Biochemist: The target is a DUF86 domain-containing protein from Alphaproteobacteria: MPPSMEDRPLDILRSTSRVLSLVERRSFDEFSQDEVRGMAAERYLERVCEAARKLPDELKQEATDIDWRKMTDFANRLRHAYHAIDVEIVWDIIHHHVPPLRSFAERRIGAANS

The starting binder is a nanobody: QVQLVESGGGLVQAGGSLRLSCAASGFTLDGGSMRWYRQAPGKEREWVAAIFLSLGSTYYADSVKGRFTISRDNAKNTVYLQMNSLKPEDTAVYYCNVTKYISYGSRLQYWGQGTQVTVSA

The two are predicted to dock like this:
């Protein structure tokens, strides 16, 4: 099926939810030592960034509480093969930028269903 | 060579305030974190607060949230720990730490010598 306007918010909701569950009830020190969990989180963050990049501009304009440039910059860091991503940056993105994006996706999907 | 010098410790009455400083030299501030730990006699060293250098985000242990504030001065390569509403249980040697992760499970840590904070009843 071709993607629709609602496919990107659903992708965002699923991927942000996955990322948040991977860090749930974990300290930064526990996260920083768990390579498998960290790499899984990075993989889901790639999906979040790609879905966010593909959002129509109209939807992005509705979400003034989201730092879209930060998400773009982070996406570029993740794709750059010869620069190690700092675990601290991954943690910061998860805890400061993912929750508002998940809330946006929830609101968008809730509006479409009403 | 990374060097960390703490200062600002001392004796203070309960309810008082102190400001700790940690001056760092010999590394590039393009990533990693600067952190405060403390160790009371007979106890294990515990984490207190951190500032992540790339984005400036701050994090605190539950026992100090709302009372302690970590901040930095990029020009001086220095972090501060403002400690308000001090309690006798805050008595400890406070250590500055720099941590930089190479990858998950692999990190470089550098420690200062510590500064004593004593809070009297």

Where does it sit?

Structural biologist: On a mostly helical surface, around target Phe28 to Glu42 and Asp86 to His96. The binder's CDR2 meets target Trp91 and Asp92, CDR3 lies against Ser32 and Val87, and two binder arginines pair with Asp29. Numbering is sequential along each chain. All structures and outcomes here are computed, not measured.

Biochemist: Take mutations as the binder's, and the parent sequence as the best so far. Do Gly32 to Arg, Leu55 to Gln, Ser57 to Thr and Tyr104 to Lys improve binding, or are they a liability?

Structural biologist: A large predicted liability, with no reliable pose. Binder Tyr104 normally rests against target Phe31, Gly38 and Val87 and hydrogen-bonds to Glu42. Losing its ring may matter, but the mutations can't be separated.

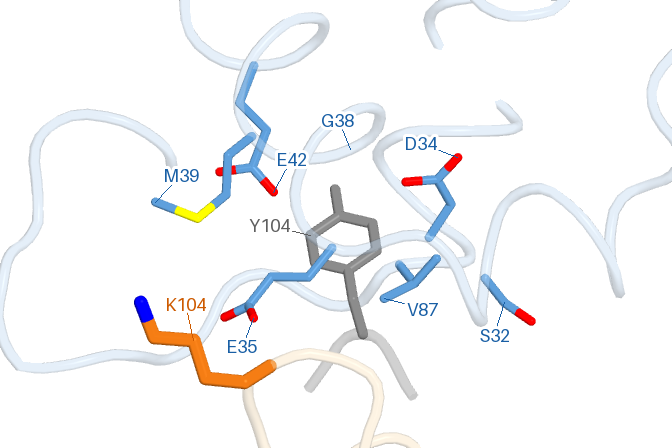
Tyr104 to Lys on the parent's pose near target Glu42, with the old side chain gray, the new orange and target residues blue. Here and below, any dashes link polar atoms that lie close in one sampled model; the discussion ignores those that don't recur across predictions.

Biochemist: Briefly, what is expected from Ser54 to Ala, Lys100 to Arg, Ile102 to Pro and Ser106 to Asn?

Structural biologist: Weaker predicted binding, and an uncertain placement. Of the original residues, only Ser54 makes substantial contact, with target Ile89. Proline might also distort CDR3.

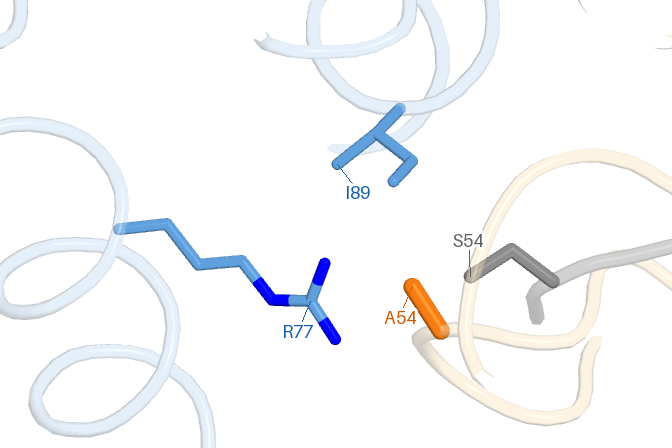
Ser54 to Ala near target Arg77 and Ile89.

Biochemist: Is the mutant with Gly32 to Ala, Tyr59 to Asn, Tyr101 to Phe and Tyr104 to Phe worse than the parent sequence?

Structural biologist: Yes, it's predicted to be far worse, without a dependable pose. It deletes hydroxyls from tyrosines that hydrogen-bond to target Asp92, His96, Ser32 and Glu42, plausibly a cumulative cost.

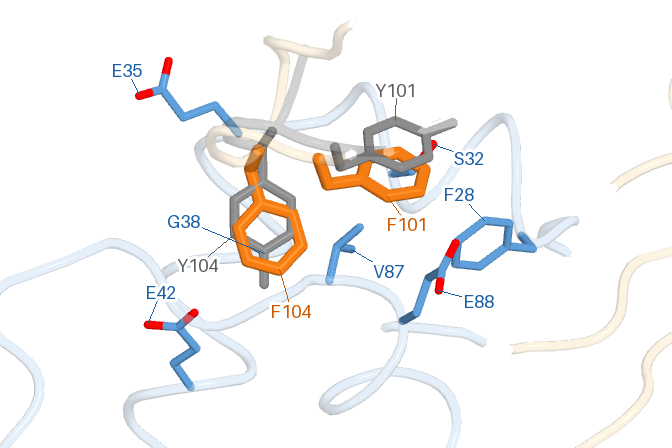
Tyr101 and Tyr104 to Phe near target Ser32 and Glu42.

Biochemist: Is Tyr59 to Phe alone favourable or unfavourable?

Structural biologist: Strongly unfavourable in the prediction, and the placement becomes unclear. The tyrosine lies on target Trp91 and hydrogen-bonds to Asp92 and His96. Phenylalanine keeps the ring, so the hydroxyl seems important in this sequence.

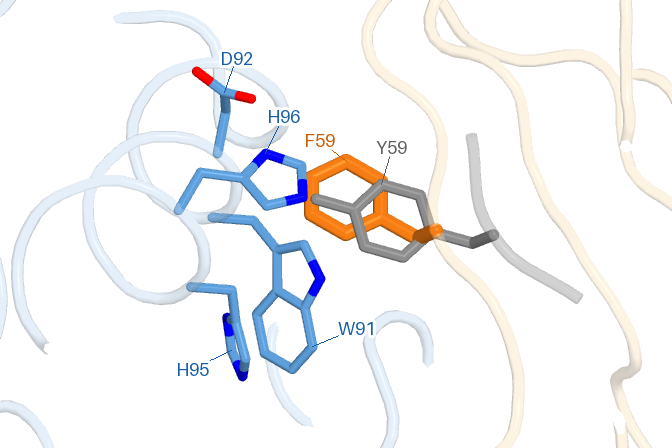
Tyr59 to Phe near target Asp92 and His96.

Biochemist: Would Ser103 to Gly, Arg107 to Gln, Leu108 to Tyr and Gln109 to Glu hurt?

Structural biologist: No real effect is predicted. Binder residue 107 trades a salt bridge with target Asp29 for a hydrogen bond to Gln33, which may compensate. Binder positions 108 and 109 make no lasting contact either way.

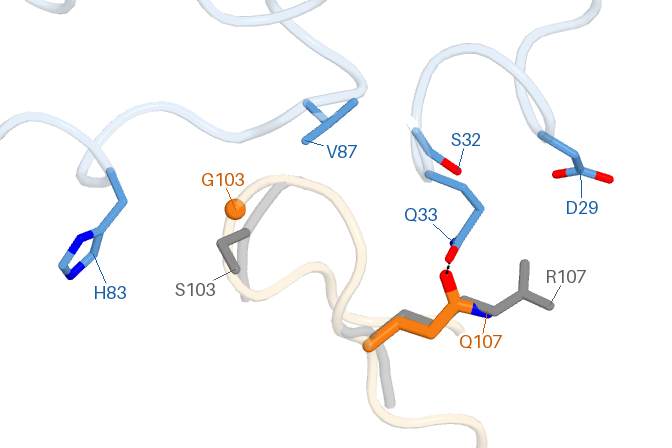
Ser103 to Gly and Arg107 to Gln near target Asp29, Gln33 and Val87.

Biochemist: Are Gly31 to Ser and Tyr101 to Thr an improvement or a liability?

Structural biologist: A predicted improvement, and both enter the parent sequence. Threonine gives up the tyrosine's contacts with target Phe28 and Ser32, keeps Val87 and hydrogen-bonds to Glu88. Its methyl and hydroxyl plausibly suit that hydrophobic and acidic pair. Binder residue 31 still only grazes target Asp86, though it could contribute.

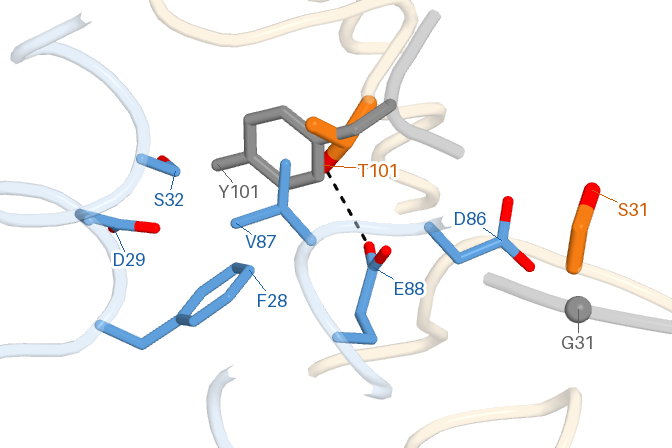
Tyr101 to Thr and Gly31 to Ser near target Asp86, Val87 and Glu88.

Biochemist: What is the expected effect of Tyr59 to Phe now?

Structural biologist: It's expected to diminish binding. The ring contacts target Trp91, His95 and His96, apparently without repaying the lost hydrogen bond to Asp92.

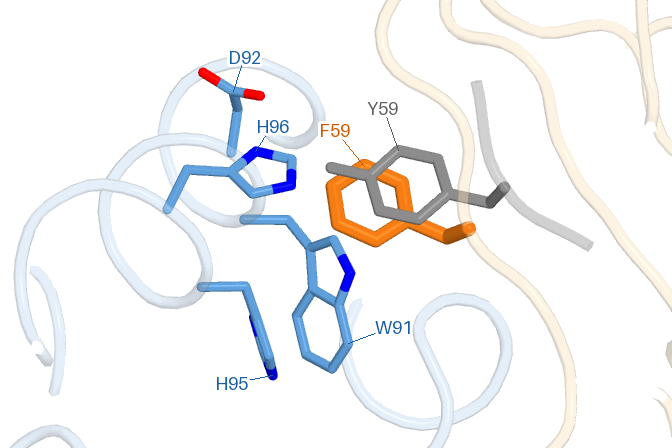
Tyr59 to Phe near target Trp91 and Asp92.

Biochemist: Is the Gly32 to Arg mutant worse than the parent sequence?

Structural biologist: Yes, it's modelled as worse. The arginine finds no stable partner. Target Glu88 engages binder Ser33 and Arg35 and loses its bond to Thr101, an exchange that doesn't clearly explain the decline.

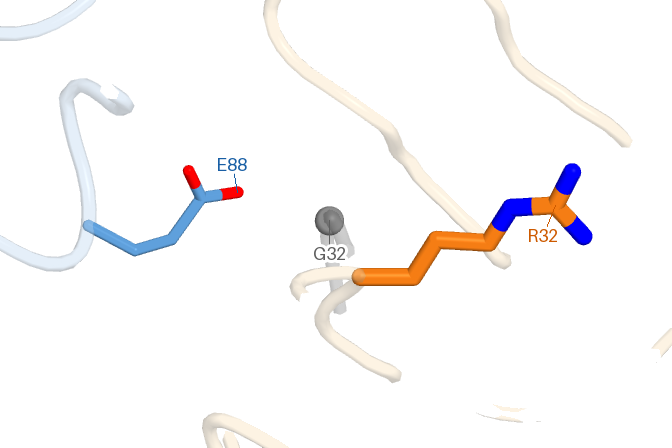
Gly32 to Arg near target Glu88.

Biochemist: State whether Gly105 to Ala is favourable or unfavourable.

Structural biologist: Predicted favourable, and carried forward. The backbone hydrogen bond to target Ser32 disappears and the binder shifts. Its Tyr104 leaves target Phe31 and Ser32, while its Ser33 gains packing and hydrogen bonds with Glu88. Alanine has no steady contact itself, so the benefit is probably indirect.

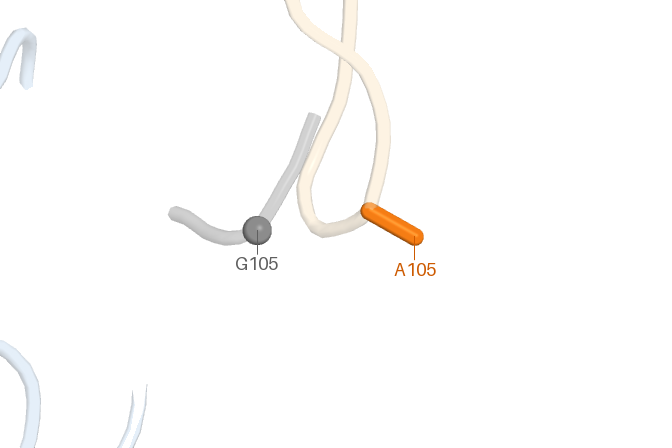
Gly105 to Ala, with the earlier binder laid onto the new pose.

Biochemist: Would Tyr59 to Phe hurt in this arrangement?

Structural biologist: No, little change is predicted. The hydrogen bonds to target Asp92 and His96 go, while packing against Trp91, His95 and His96 stays. Perhaps the new hold on Glu88 makes the hydroxyl dispensable.

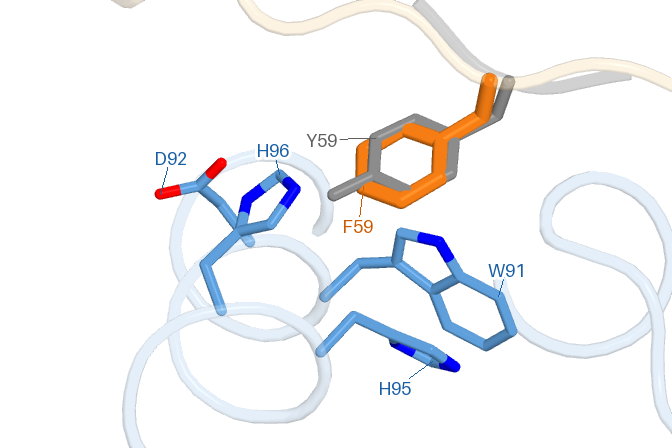
Tyr59 to Phe near target Trp91, His95 and His96.

Biochemist: Do Ser33 to Pro, Arg35 to Lys, Leu55 to His and Tyr59 to Asn help or hinder?

Structural biologist: They're predicted to hinder greatly, leaving no trustworthy pose. Proline lacks serine's hydrogen-bond donors for target Glu88, and asparagine has no ring for Trp91. Either could contribute.

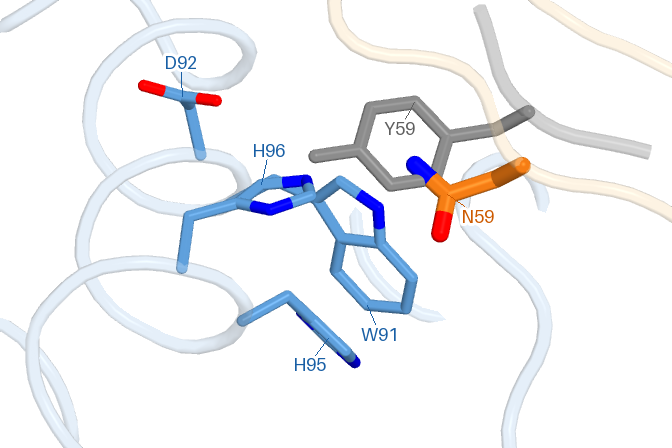
Tyr59 to Asn near target Trp91 and His96.

Biochemist: What should I expect from Arg35 to Tyr, Ser57 to Phe, Tyr59 to His and Tyr104 to Phe?

Structural biologist: Much weaker predicted binding, with the placement unresolved. Possible causes include losing the arginine's salt bridges to target Asp29 and Glu88, and putting a bulky ring where serine bonds to Asp92.

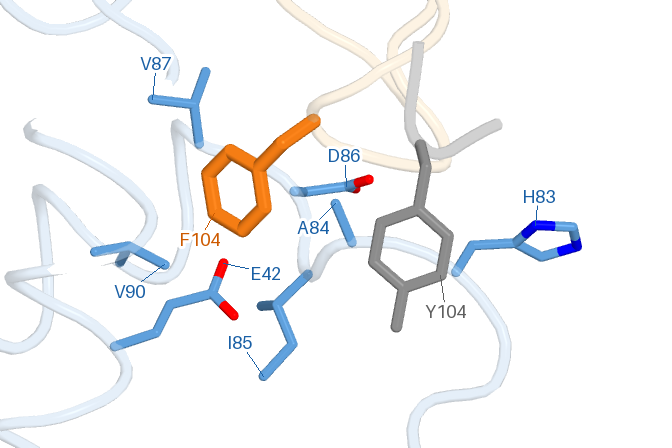
Tyr104 to Phe on the parent's pose near target Ala84.

Biochemist: Is the Thr101 to Ser mutant worse?

Structural biologist: No, it's predicted to be about equivalent, and threonine stays. In the shifted pose threonine only brushes target Asp86 and Val87, so its methyl probably adds little.

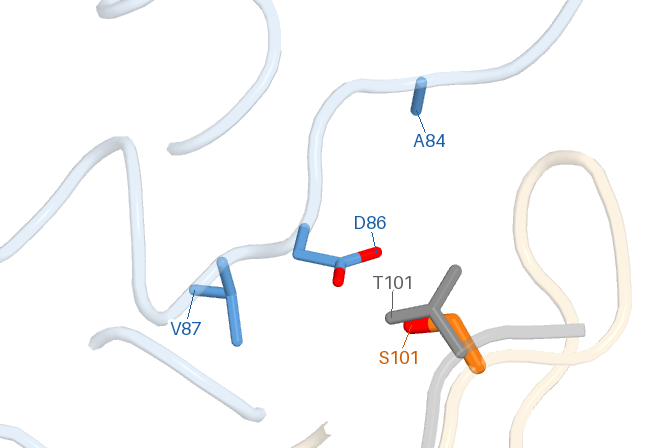
Thr101 to Ser near target Asp86 and Val87.

Biochemist: Are Asp30 to Ser and Ala105 to Gly favourable or unfavourable?

Structural biologist: Very unfavourable, as modelled. Glycine regains its backbone bond to target Ser32, but target Glu88 loses binder Ser33's backbone bond and Arg35's salt bridge. Binder residue 30 has no persistent contact, yet can't be cleared of blame.

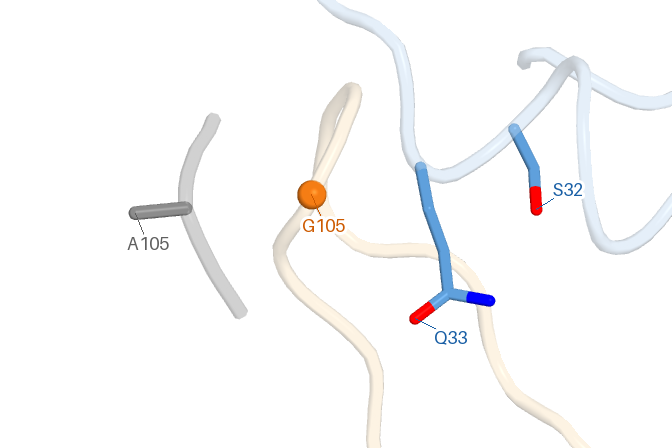
Ala105 to Gly near target Ser32 and Gln33, with the earlier binder laid onto the new pose.

Biochemist: Would Ser57 to Gly, Tyr59 to Phe, Ser103 to Gly and Ala105 to Gly hurt?

Structural biologist: No, they're predicted to help, and this becomes the parent sequence. The pose moves again: binder Gly105 bonds to target Ser32, and binder Ser33 releases Glu88. In CDR2, the backbones of Gly57 and Thr58 hydrogen-bond to target Asp92 and His96, the former tyrosine's partners, while Phe59 keeps the ring contacts. Binder Ser54 and Leu55 gain target Ile89 and Ile93. Glycine may let CDR2 settle closer, but no single mutation can take the credit.

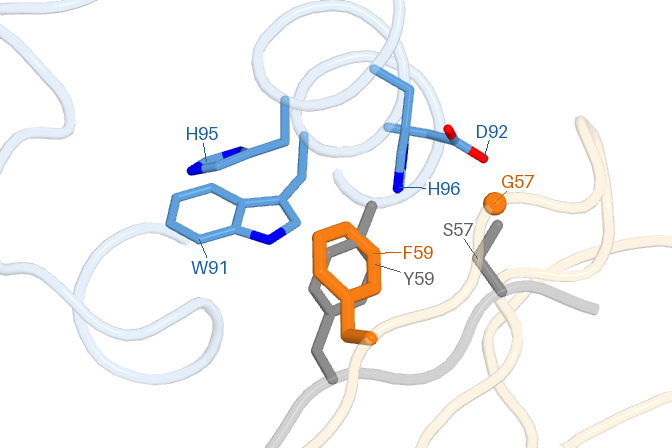
Tyr59 to Phe and Ser57 to Gly near target Asp92 and His96.

Biochemist: Are Ser31 to Gly, Ser33 to Phe, Gly56 to Val and Tyr104 to Arg a gain or a liability?

Structural biologist: A severe predicted liability, with no convincing pose. Larger side chains may crowd target Glu88 and Asp92, and arginine may fit poorly where the tyrosine hydrogen-bonds to target Gly38 and Glu42.

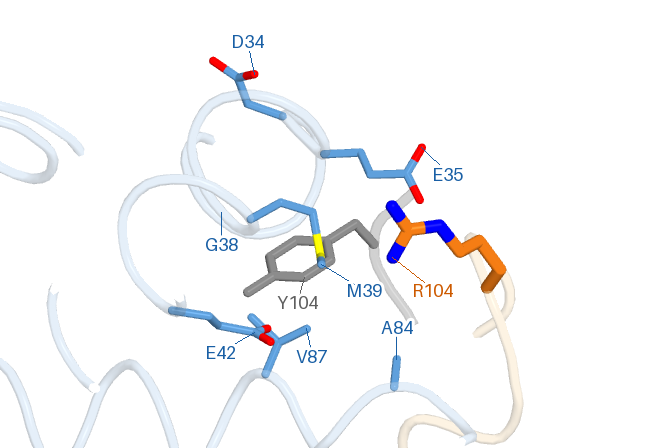
Tyr104 to Arg on the parent's pose near target Gly38 and Glu42.

Biochemist: And the short answer for Leu55 to Phe with Thr101 to Leu?

Structural biologist: They're expected to diminish binding sharply, and no clear pose emerges. Leucine can't reproduce threonine's side-chain bond to target Glu88, and phenylalanine may be too large beside Asp92 and Ile93.

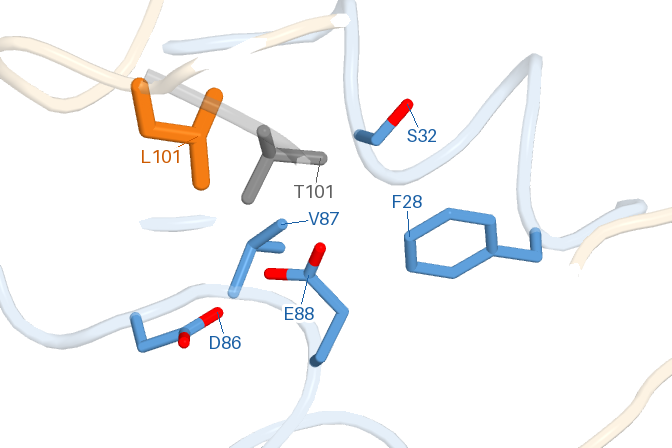
Thr101 to Leu near target Phe28, Val87 and Glu88.

Biochemist: Is the Leu55 to Ile mutant worse than the parent sequence?

Structural biologist: Yes, far worse by prediction. It keeps target Asp92 but loses Ile93. Binder Ser54 also leaves target Ile89, and binder Gly57 loses its bond to Asp92. Branching nearer the backbone probably unsettles the loop.

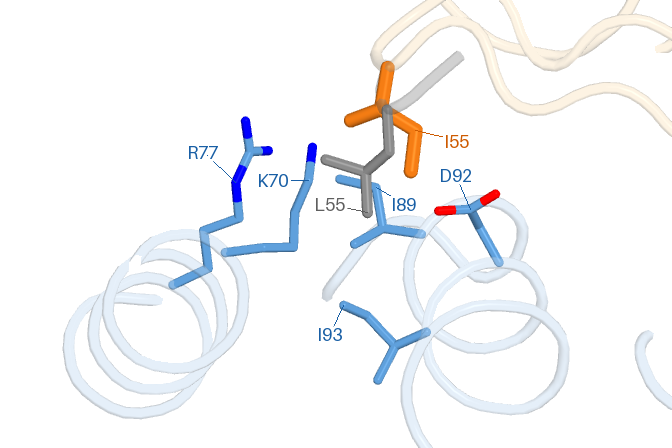
Leu55 to Ile near target Ile89, Asp92 and Ile93.

Biochemist: Is Phe52 to Ile favourable or unfavourable?

Structural biologist: Predicted to be strongly unfavourable. Phenylalanine spans target Phe28, Glu88 and Trp91, whereas isoleucine reaches only Glu88. Hydrophobicity apparently can't replace the ring's reach.

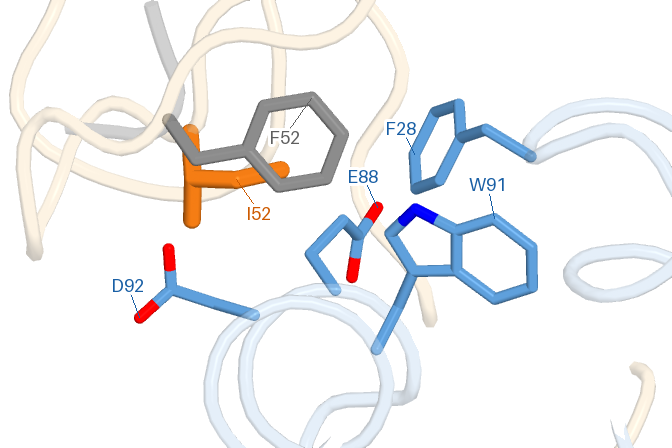
Phe52 to Ile near target Phe28, Glu88 and Trp91.

Biochemist: Which design is best overall?

Structural biologist: The one carrying Gly31 to Ser, Ser57 to Gly, Tyr59 to Phe, Tyr101 to Thr and Ser103 to Gly. It has a confidently modelled interface and is predicted to be far better than the start: QVQLVESGGGLVQAGGSLRLSCAASGFTLDSGSMRWYRQAPGKEREWVAAIFLSLGGTFYADSVKGRFTISRDNAKNTVYLQMNSLKPEDTAVYYCNVTKTIGYGSRLQYWGQGTQVTVSA

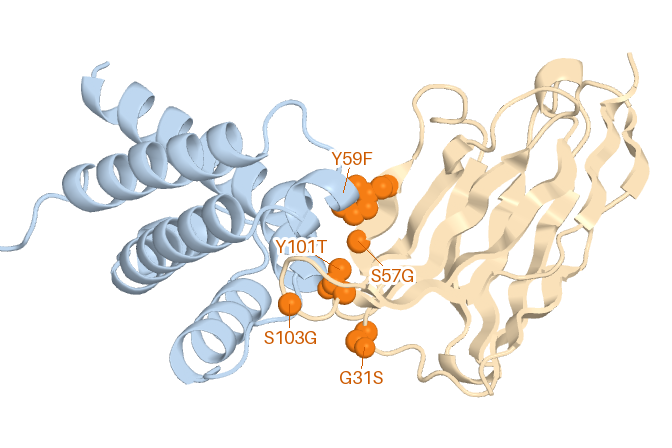
The final complex, with the target pale blue, the binder pale orange and changed side chains as orange spheres.

Biochemist: What does this target want from a binder?

Structural biologist: The predictions favour binder rings at 52 and 59 around target Trp91, leucine at 55 against Ile93, and a CDR2 backbone that bonds to Asp92 and His96. Whether position 59 needs a hydroxyl depends on the surrounding sequence.

In CDR3, they favour a small hydroxyl-bearing residue at 101 for target Glu88, and keeping Tyr104 by Glu42, though neither Tyr101 to Thr nor any Tyr104 mutation appears alone. The choice of glycine or alanine at 105 depends on context. Binder Arg35 and Arg107 pair with target Asp29, and Lys100 with Asp86, although Arg107 looks replaceable.

They disfavour isoleucine at binder positions 52 or 55, and arginine at 32 despite the acidic surface nearby.